Researcher: The target is a reverse transcriptase zinc-binding domain-containing protein from Glomus cerebriforme, and the design is an 87-residue minibinder.

Target sequence: MKNINQLKNKADWLVQKRNKELRLNIDTYDFIMLRNEEANLETSTKNSKIRSYRIKNLLEELPTLEIINRRNEDKINNRCMRCKMESESWSHVWECDMNTYTLYDIVNKNILTNIGNLKTKNIYVNEERWKDRIIKILLEKSSIKSNQLIIHDCIKGIFNKRLTEIDRNKEIKYEMEKLIQGIALGVKEKIWRD

Starting design: SRERREFMHLFIAILYYVLELEEEGEISEETLEKAKDILAMIEDLYEAAGRGENVDDKVEAAIEALKDADFFDEDVLDVILERLRRR

Here is the predicted structure of the unmutated complex.
């Protein structure tokens, strides 16, 4: 209830260029968006494509066959070209069993990276229990959209507090943010890639 | 409510789109003020939907403000407008 007022206040501050600290400290109402960390190193055209991808992905309006058919008078077959069995909806893009890299592959790789990064900071976790704990959280219902899970928030680049606040340790919080970023980037590069 | 959550999604999407434009140096001070006005309109939609009020007039005003904004890529604007109309 009161968390939306915090989001409003941070929105007012974030629209002003002078406050870079807020990008790293935006932790409002279960979510913070993934940012383009390479904006200074990329061309204006590439940055525009990254912006377009992120907003469309957040709104579930990536140009899947379902979206293309919705907007075209000349309807085409909207079945996923990889499995040829189901409609290519936003959720199917990530969940298709015929993807070269599955969503699980990407999640598992990022969990292993997370564990390794924690070790470099002298934080030792039981790998099986830690992986299981993260996966259980990822399978919880999203507070942001009904009929979706926290893993779908991660795909959208949203930093859900269930993950970022898994532990009170600030180093773990930072590494969980990197886990979410790795999942969001991984699905873009390994599953969506066009 | 479902409607309330849709306006929250739109607010967040537009906010981060504008922040990326600012970070890239792509937005003038005048255009930034238009962006703040649009975000305030979406915030008002969120609050009104939370109170159970009819939002049709506010949605139309937001649509007109979005059409008058000059900082959205055309395909992005189309997506935002469709979401507001489809709500």
């Amino acid at each position: 209830m009161k968390n939306i007022n915090q989001l409003k206040n941070k929105a007012d501050w974030l629209v002003q260029k002078r406050n870079k600290e807020l990008r790293l400290n935006i932790d409002t109402y279960d979510f913070i968006m993934l940012r383009n960390e390479e904006a200074n190193l990329e061309t204006s055209t590439k940055n525009s494509k990254i912006r377009s991808y992120r907003i469309k992905n957040l709104l579930e309006e990536l140009p899947t066959l379902e979206i293309i058919n919705r907007r075209n008078e000349d309807k085409i077959n909207n079945r996923c070209m990889r499995c040829k069995m189901e409609s290519e909806s936003w959720s199917h893009v990530w969940e298709c069993d015929m993807n070269t890299y599955t969503l699980y592959d990407i999640v598992n790789k990022n969990i292993l990276t997370n564990i390794g990064n924690l070790k470099t900071k002298n934080i030792y976790v039981n790998e099986e229990r830690w992986k299981d704990r993260i996966i259980k959280i990822l399978l919880e219902k999203s507070s942001i959209k009904s009929n979706q899970l926290i893993i779908h928030d991660c795909i959208k680049g949203i930093f859900n507090k269930r993950l970022t606040e898994i532990d009170r340790n600030k180093e773990i919080k930072y590494e969980m943010e990197k886990l979410i970023q790795g999942i969001a980037l991984g699905v873009k590069e390994k599953i969506w890639r066009d | 409510s479902r409607e309330r959550r849709e306006f929250m999604h739109l607010f967040i999407a537009i906010l981060y789109y504008v922040l990326e434009l600012e970070e890239e140096g792509e937005i003038s001070e005048e255009t930034l003020e238009k962006a703040k006005d649009i975000l305030a309109m979406i915030e008002d939609l969120y609050e009104a939907a939370g109170r159970g009020e009819n939002v049709d007039d506010k949605v139309e005003a937001a649509i007109e403000a979005l059409k008058d904004a000059d900082f959205f890529d055309e395909d992005v604007l189309d997506v935002i407008l469709e979401r507001l109309r489809r709500r």

How does the design sit?

Modeller: Binder helix 1 lies against target F31, M33, I55 and L59, with polar contacts near either end. Helix 4 meets target K56, E61, R70 and R71. All structures and changes in binding here are computed, not measured.

Researcher: Is predicted binding preserved, improved or reduced by the binder mutation R to E at position 5?

Modeller: Improved. The arginine, early in helix 1, only grazes target I144, whereas glutamate hydrogen-bonds to target S146 and its backbone. An acceptor probably suits this loop better. This variant becomes the incumbent, the best so far and the base for further mutations.

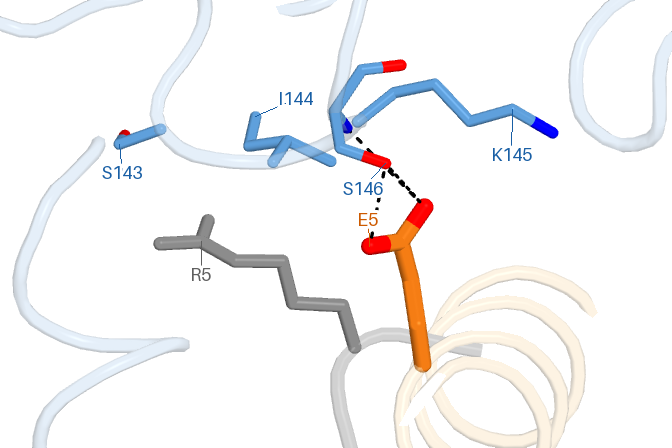
R to E at position 5 beside target I144, K145 and S146, with the old side chain gray, the new one orange and target residues blue. The close-ups each come from a single predicted structure, whose polar contacts are dashed; a bond that most other predictions lack is treated as absent in the text.

Researcher: Does E to H at position 43 make a better or worse binder?

Modeller: Neither; predicted binding stays comparable. This helix 2 residue keeps its contact with target L22 and adds a hydrogen bond to target N19, to no evident benefit. The incumbent stays.

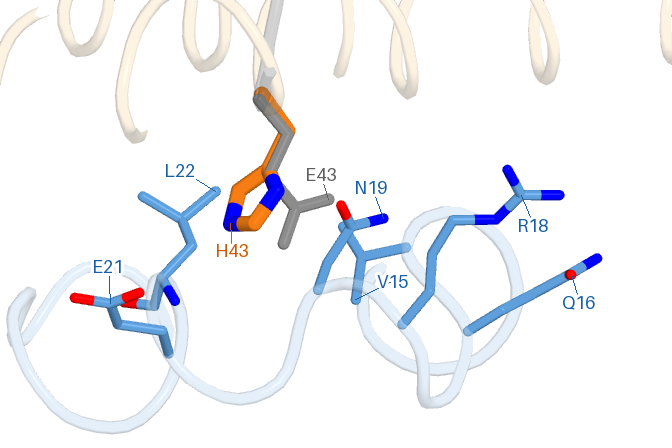
E to H at position 43, near target N19 and L22.

Researcher: How would you classify R to D at position 4: enhancing, neutral or detrimental?

Modeller: Strongly detrimental in the prediction. The helix 1 salt bridge to target E21 disappears and the binder shifts. A short acid facing another acid is probably a poor substitute, so R4 stays.

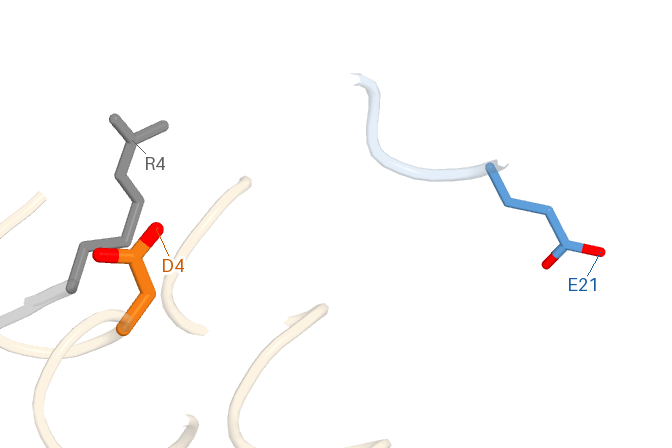
R to D at position 4, with target E21.

Researcher: What happens to binding with H to R at position 9, Y to R at 16 and K to R at 36?

Modeller: It is predicted to fall sharply. Binder H9's hydrogen bond to the target I144 backbone goes, as do binder E5's bonds to target S146. R16 finds no stable partner, and R36 keeps target W13 but loses L14. The binder moves, and no single mutation can be blamed. None is kept.

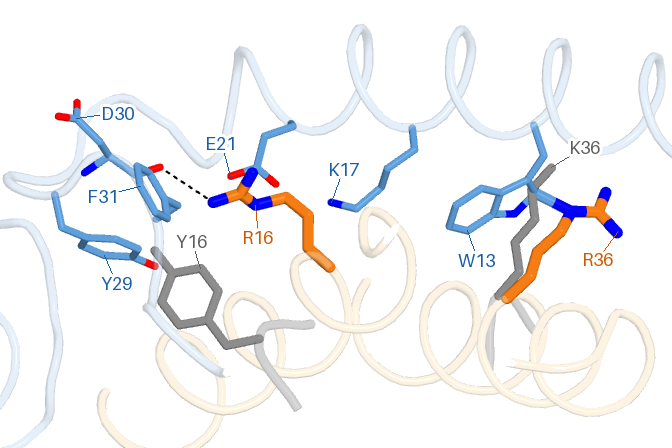
Y to R at position 16 and K to R at 36, with the old binder overlaid on the new pose near target W13, Y29 and F31.

Researcher: Better or worse with L to Q at position 19?

Modeller: Worse, by prediction. The helix 1 leucine rests against target K10, while glutamine only brushes target M33 in a shifted pose. This spot may prefer a nonpolar side chain. The incumbent stays.

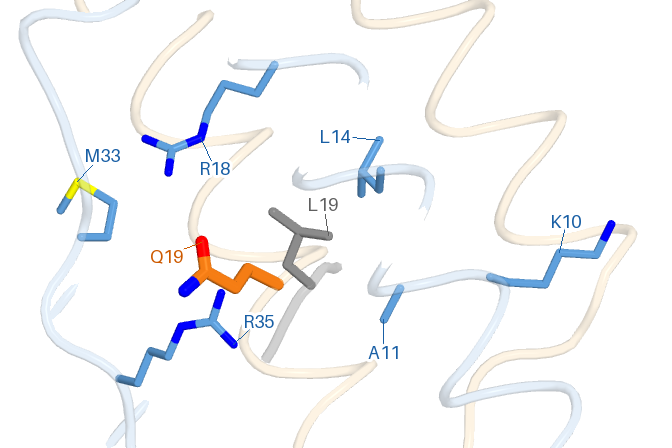
L to Q at position 19, near target K10, L14 and M33.

Researcher: How do you classify F to Y at position 11, E to W at 24 and V to A at 76?

Modeller: Detrimental to predicted affinity. Binder Y11 loses the phenylalanine's contacts with target V15, L22 and I26. W24 spreads over target A39, N40, N47 and I50 but gives up the salt bridge to R51, and A76 loses target S52. Binder H9 also leaves target I144. These losses may outweigh the tryptophan's extra surface, and the variant is dropped.

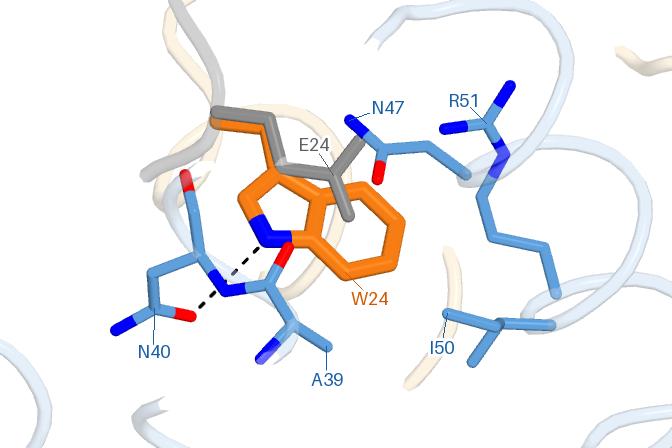
E to W at position 24, among target A39, N40, N47, I50 and R51.

Researcher: Is binding preserved with L to V at position 19, E to M at 20 and V to T at 79?

Modeller: It is predicted to improve. Binder M20 trades a salt bridge with target R54 for packing against R51, R54 and I55; methionine can lie along the nonpolar stems of arginines. V19 only skims target L14 and M33, and T79 keeps target E61 but loses K56. As the pose shifts, binder Y16 reaches target I55. The credit cannot be divided, and all three enter the incumbent.

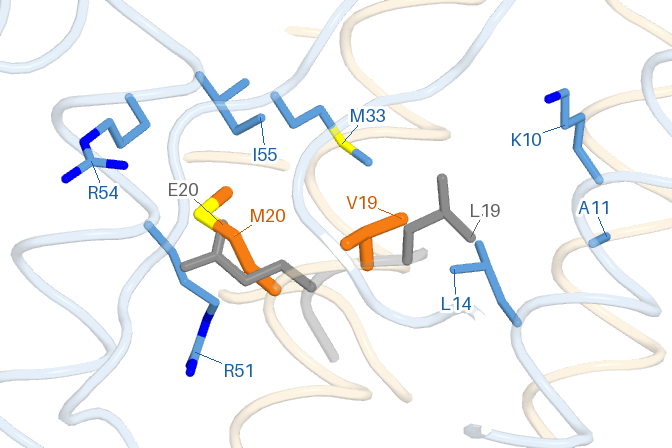
E to M at position 20 and L to V at 19, near target L14, M33, R51, R54 and I55.

Researcher: Does E to Q at position 24 give a better or worse binder?

Modeller: A comparable one, as modelled. Late in helix 1, a hydrogen bond replaces the salt bridge to target R51, and the packing persists. Binder E26 now pairs with that arginine, which may compensate. The incumbent keeps E24.

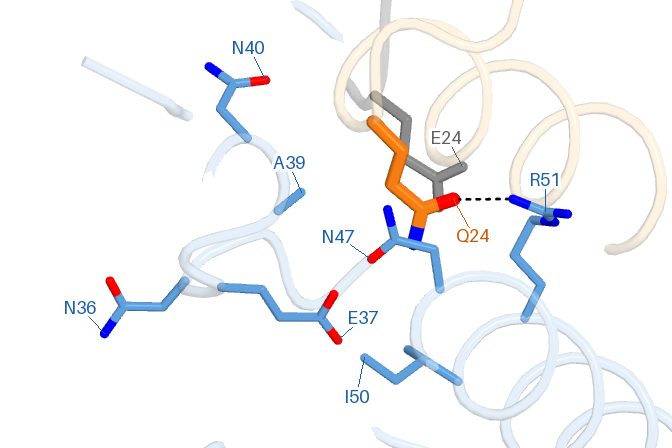
E to Q at position 24, beside target A39, N47 and R51.

Researcher: Is I to R at position 12 enhancing, neutral or detrimental?

Modeller: Highly detrimental to predicted binding. The helix 1 isoleucine nestles against target F31 and L58. With arginine the binder takes a different pose, probably because burying a charge on that hydrophobic patch is costly. It is not kept.

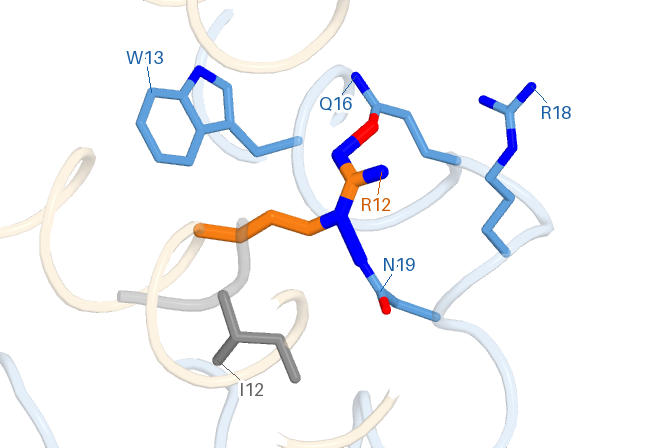
I to R at position 12, with the old binder overlaid on the new pose near target W13, R18 and N19.

Researcher: How does binding respond to Y to Q at position 46?

Modeller: It is preserved in the prediction. This helix 2 tyrosine has no lasting target contact and glutamine merely grazes target L22, so little seems at stake. The incumbent stays.

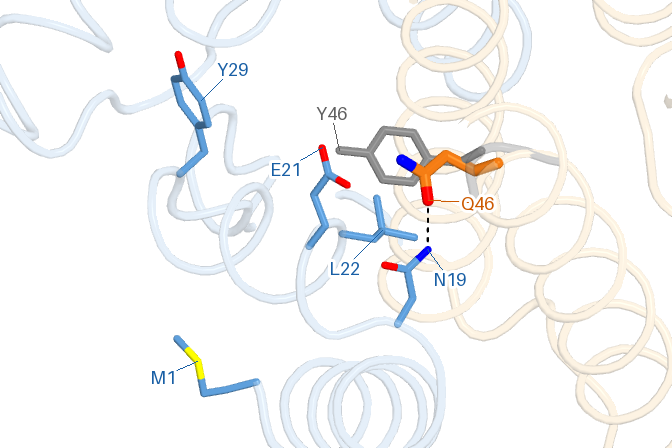
Y to Q at position 46, near target L22.

Researcher: Better or worse with E to Q at position 26, T to W at 79 and R to E at 86?

Modeller: Much worse, by prediction. Binder position 26 stays off the target, and E86 loses the arginine's contact with target R70. W79 adds target K56 and R71, but the pose shifts and binder L10 leaves target L59. Bulk on helix 4 may dislodge helix 1, though this variant cannot isolate that. The incumbent stays.

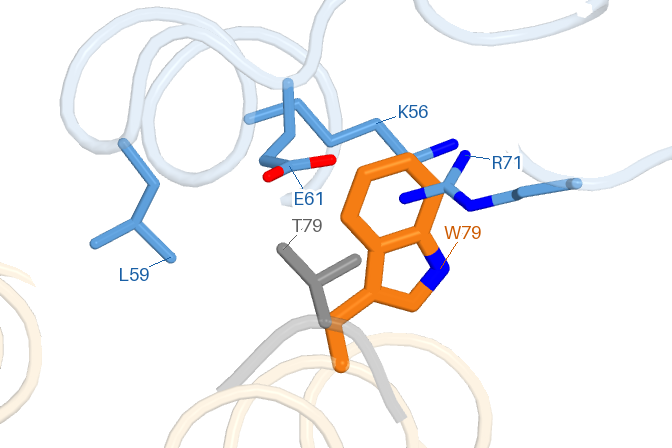
T to W at position 79, among target K56, L59, E61 and R71.

Researcher: How do you classify Y to F at position 16, E to D at 23 and T to Y at 79?

Modeller: Strongly detrimental, as computed. Without the hydroxyl, binder position 16 loses its hydrogen bond to the target L34 backbone, along with contacts to M33, R54 and I55. D23 keeps the salt bridge to target R35 but not the bond to N36. Y79 reaches target K56 and R71, and binder L10 again leaves target L59. Any of these could contribute, and the variant is dropped.

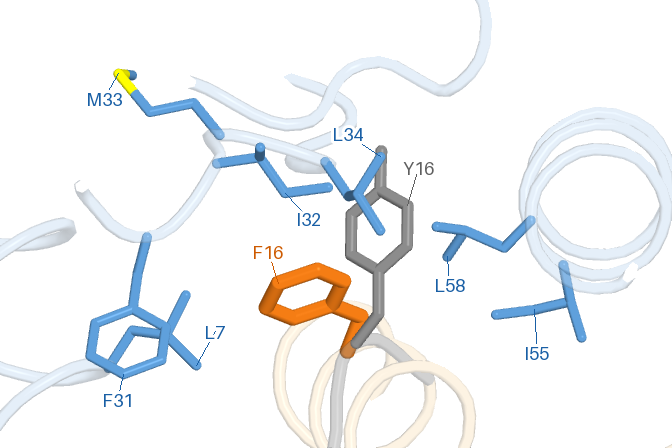
Y to F at position 16, near target M33, L34, I55 and L58.

Researcher: Is binding improved or reduced by E to L at position 43, V to A at 76 and E to I at 82?

Modeller: It is predicted to be preserved. Binder L43 gains packing against target L14, R18 and L22, while A76 loosens on target S52 and I55. I82 sheds salt bridges to target R70 and R71, but also a repulsion from E61. Gains and losses may cancel, and the incumbent stays.

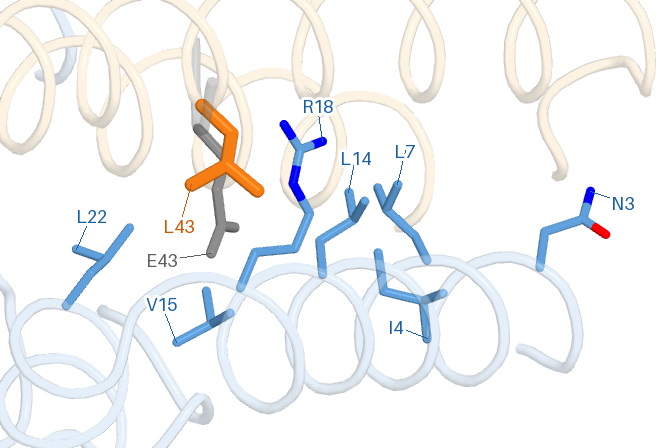
E to L at position 43, near target L14, R18 and L22.

Researcher: Better or worse with Y to R at position 17, E to L at 22 and E to Q at 24?

Modeller: Far worse in the prediction. Binder R17 loses target I55 and puts a positive charge beside target R51, which Q24 now hardly reaches. L22 gains target L7 and K10. Since Q24 alone is tolerated, repulsion at 17 is a plausible cause, perhaps worsened by removing the nearby acid. None is kept.

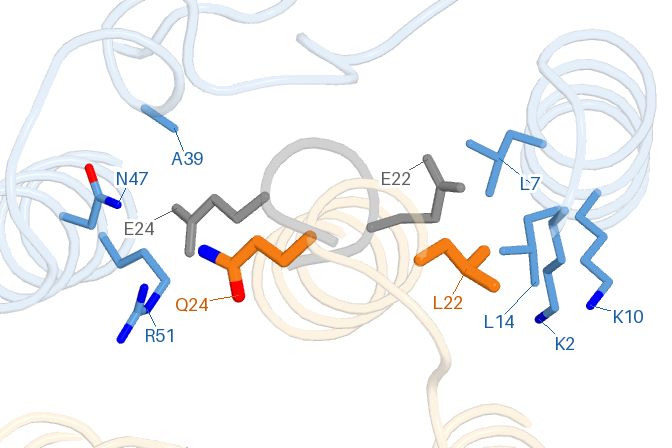
E to L at position 22 and E to Q at 24, near target L7, K10, N47 and R51.

Researcher: How do you classify Y to N at position 16, E to D at 23 and T to Q at 79?

Modeller: Very detrimental to predicted affinity. Binder N16 retains only target M33 and L58. D23 holds its polar links to target R35 and N36, and Q79 adds target K56. Binder L10 loses target L59, and binder H9 its bond to target I144. Asparagine may be too small to replace the ring, but the mutations cannot be separated. The incumbent stays.

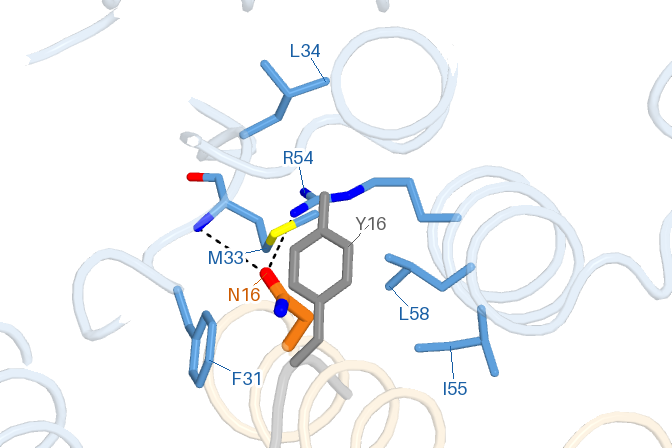
Y to N at position 16, near target M33, L34, R54, I55 and L58.

Researcher: What happens to binding with E to L at position 43, D to Y at 75 and E to Q at 82?

Modeller: It is preserved, as modelled. Binder L43 meets target L14 and R18. Y75 gives up a hydrogen bond to target S52 and a salt bridge to K56, while Q82 swaps its salt bridges for a hydrogen bond to target R71. These helix 4 charges seem replaceable in this combination. The incumbent stays.

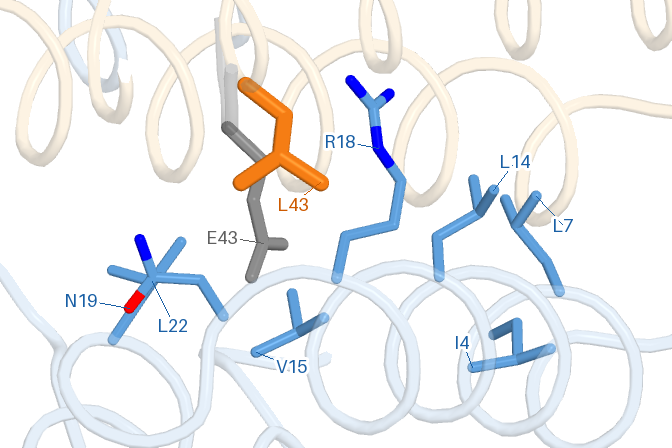
E to L at position 43, near target L14 and R18.

Researcher: Better or worse with F to I at position 11, A to Q at 13 and E to D at 82?

Modeller: Much worse, by prediction, and no reliable placement emerges, so there are no new contacts to explain it. Binder A13 sits against target I55 and L59, where glutamine might not fit, but that is conjecture. The variant is dropped.

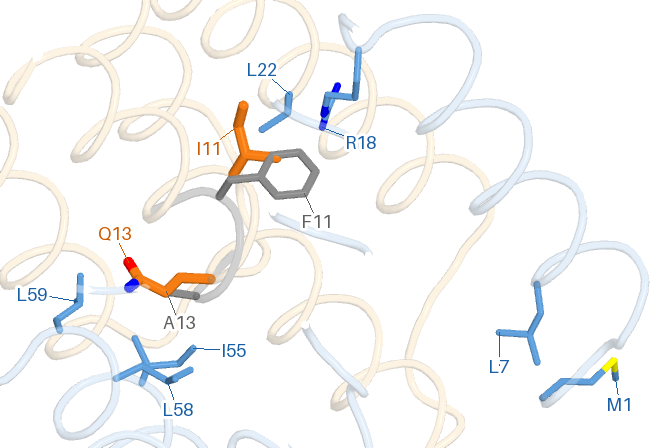
A to Q at position 13 and F to I at 11, with target I55, L58 and L59.

Researcher: How do you classify I to L at position 12, E to D at 29 and K to Q at 36?

Modeller: Enhancing, in the prediction. Binder L12 keeps target F31 and exchanges L58 for V15 and I144. On helix 2, Q36 gains target N3 and L7, while D29 stays clear. The pose shifts, giving binder R4 and E5 salt bridges to target E21 and R18 respectively. A snugger hydrophobic fit may help, though no mutation is isolated. All three are carried forward.

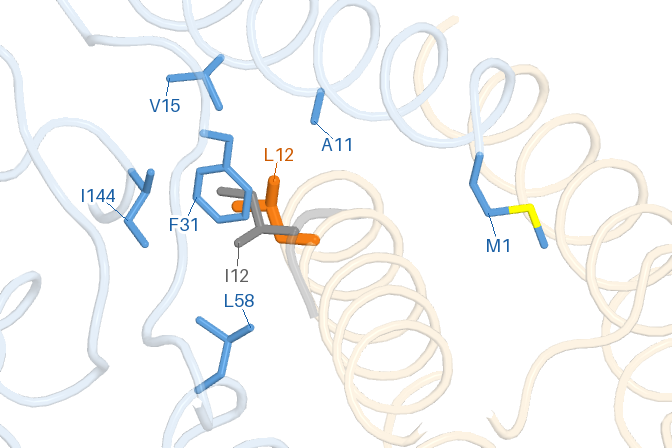
I to L at position 12, among target V15, F31, L58 and I144.

Researcher: Which design is best overall?

Modeller: That variant, which is predicted to bind far better than the start, with a confidently modelled interface. It carries E5, L12, V19, M20, D29, Q36 and T79.

Final design: SREREEFMHLFLAILYYVVMLEEEGEISDETLEKAQDILAMIEDLYEAAGRGENVDDKVEAAIEALKDADFFDEDVLDTILERLRRR

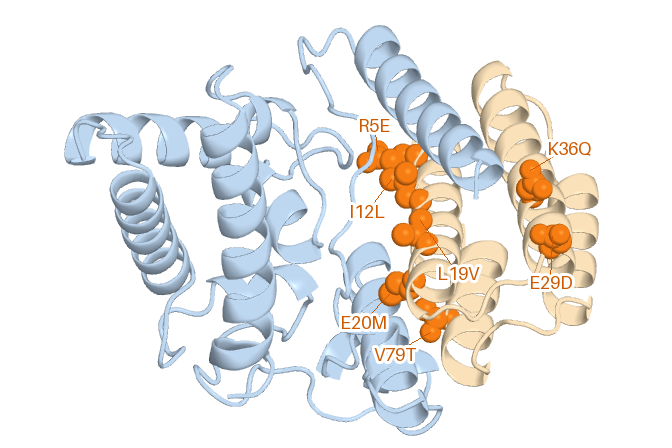
The final complex, with the target pale blue, the binder pale orange and side chains that differ from the start as orange spheres.

Researcher: What does this target want from a binder?

Modeller: The predictions favor a hydrophobic face on helix 1, with binder L10, L12, A13, Y16, Y17 and M20 covering target F31, M33, I55, L58, L59 and the stems of R51 and R54. Polar anchors flank it: binder R4 to target E21, E5 and H9 to the target loop from I144 to S146, and an acid or amide at 24 to target R51. Binder positions 43, 46 and 82 appear more tolerant.

They disfavor an acid at binder position 4, arginine at 12 and glutamine at 19. Replacing Y16, placing arginine at 17 and enlarging A13 or T79 also look risky, though that evidence comes only from combined mutations.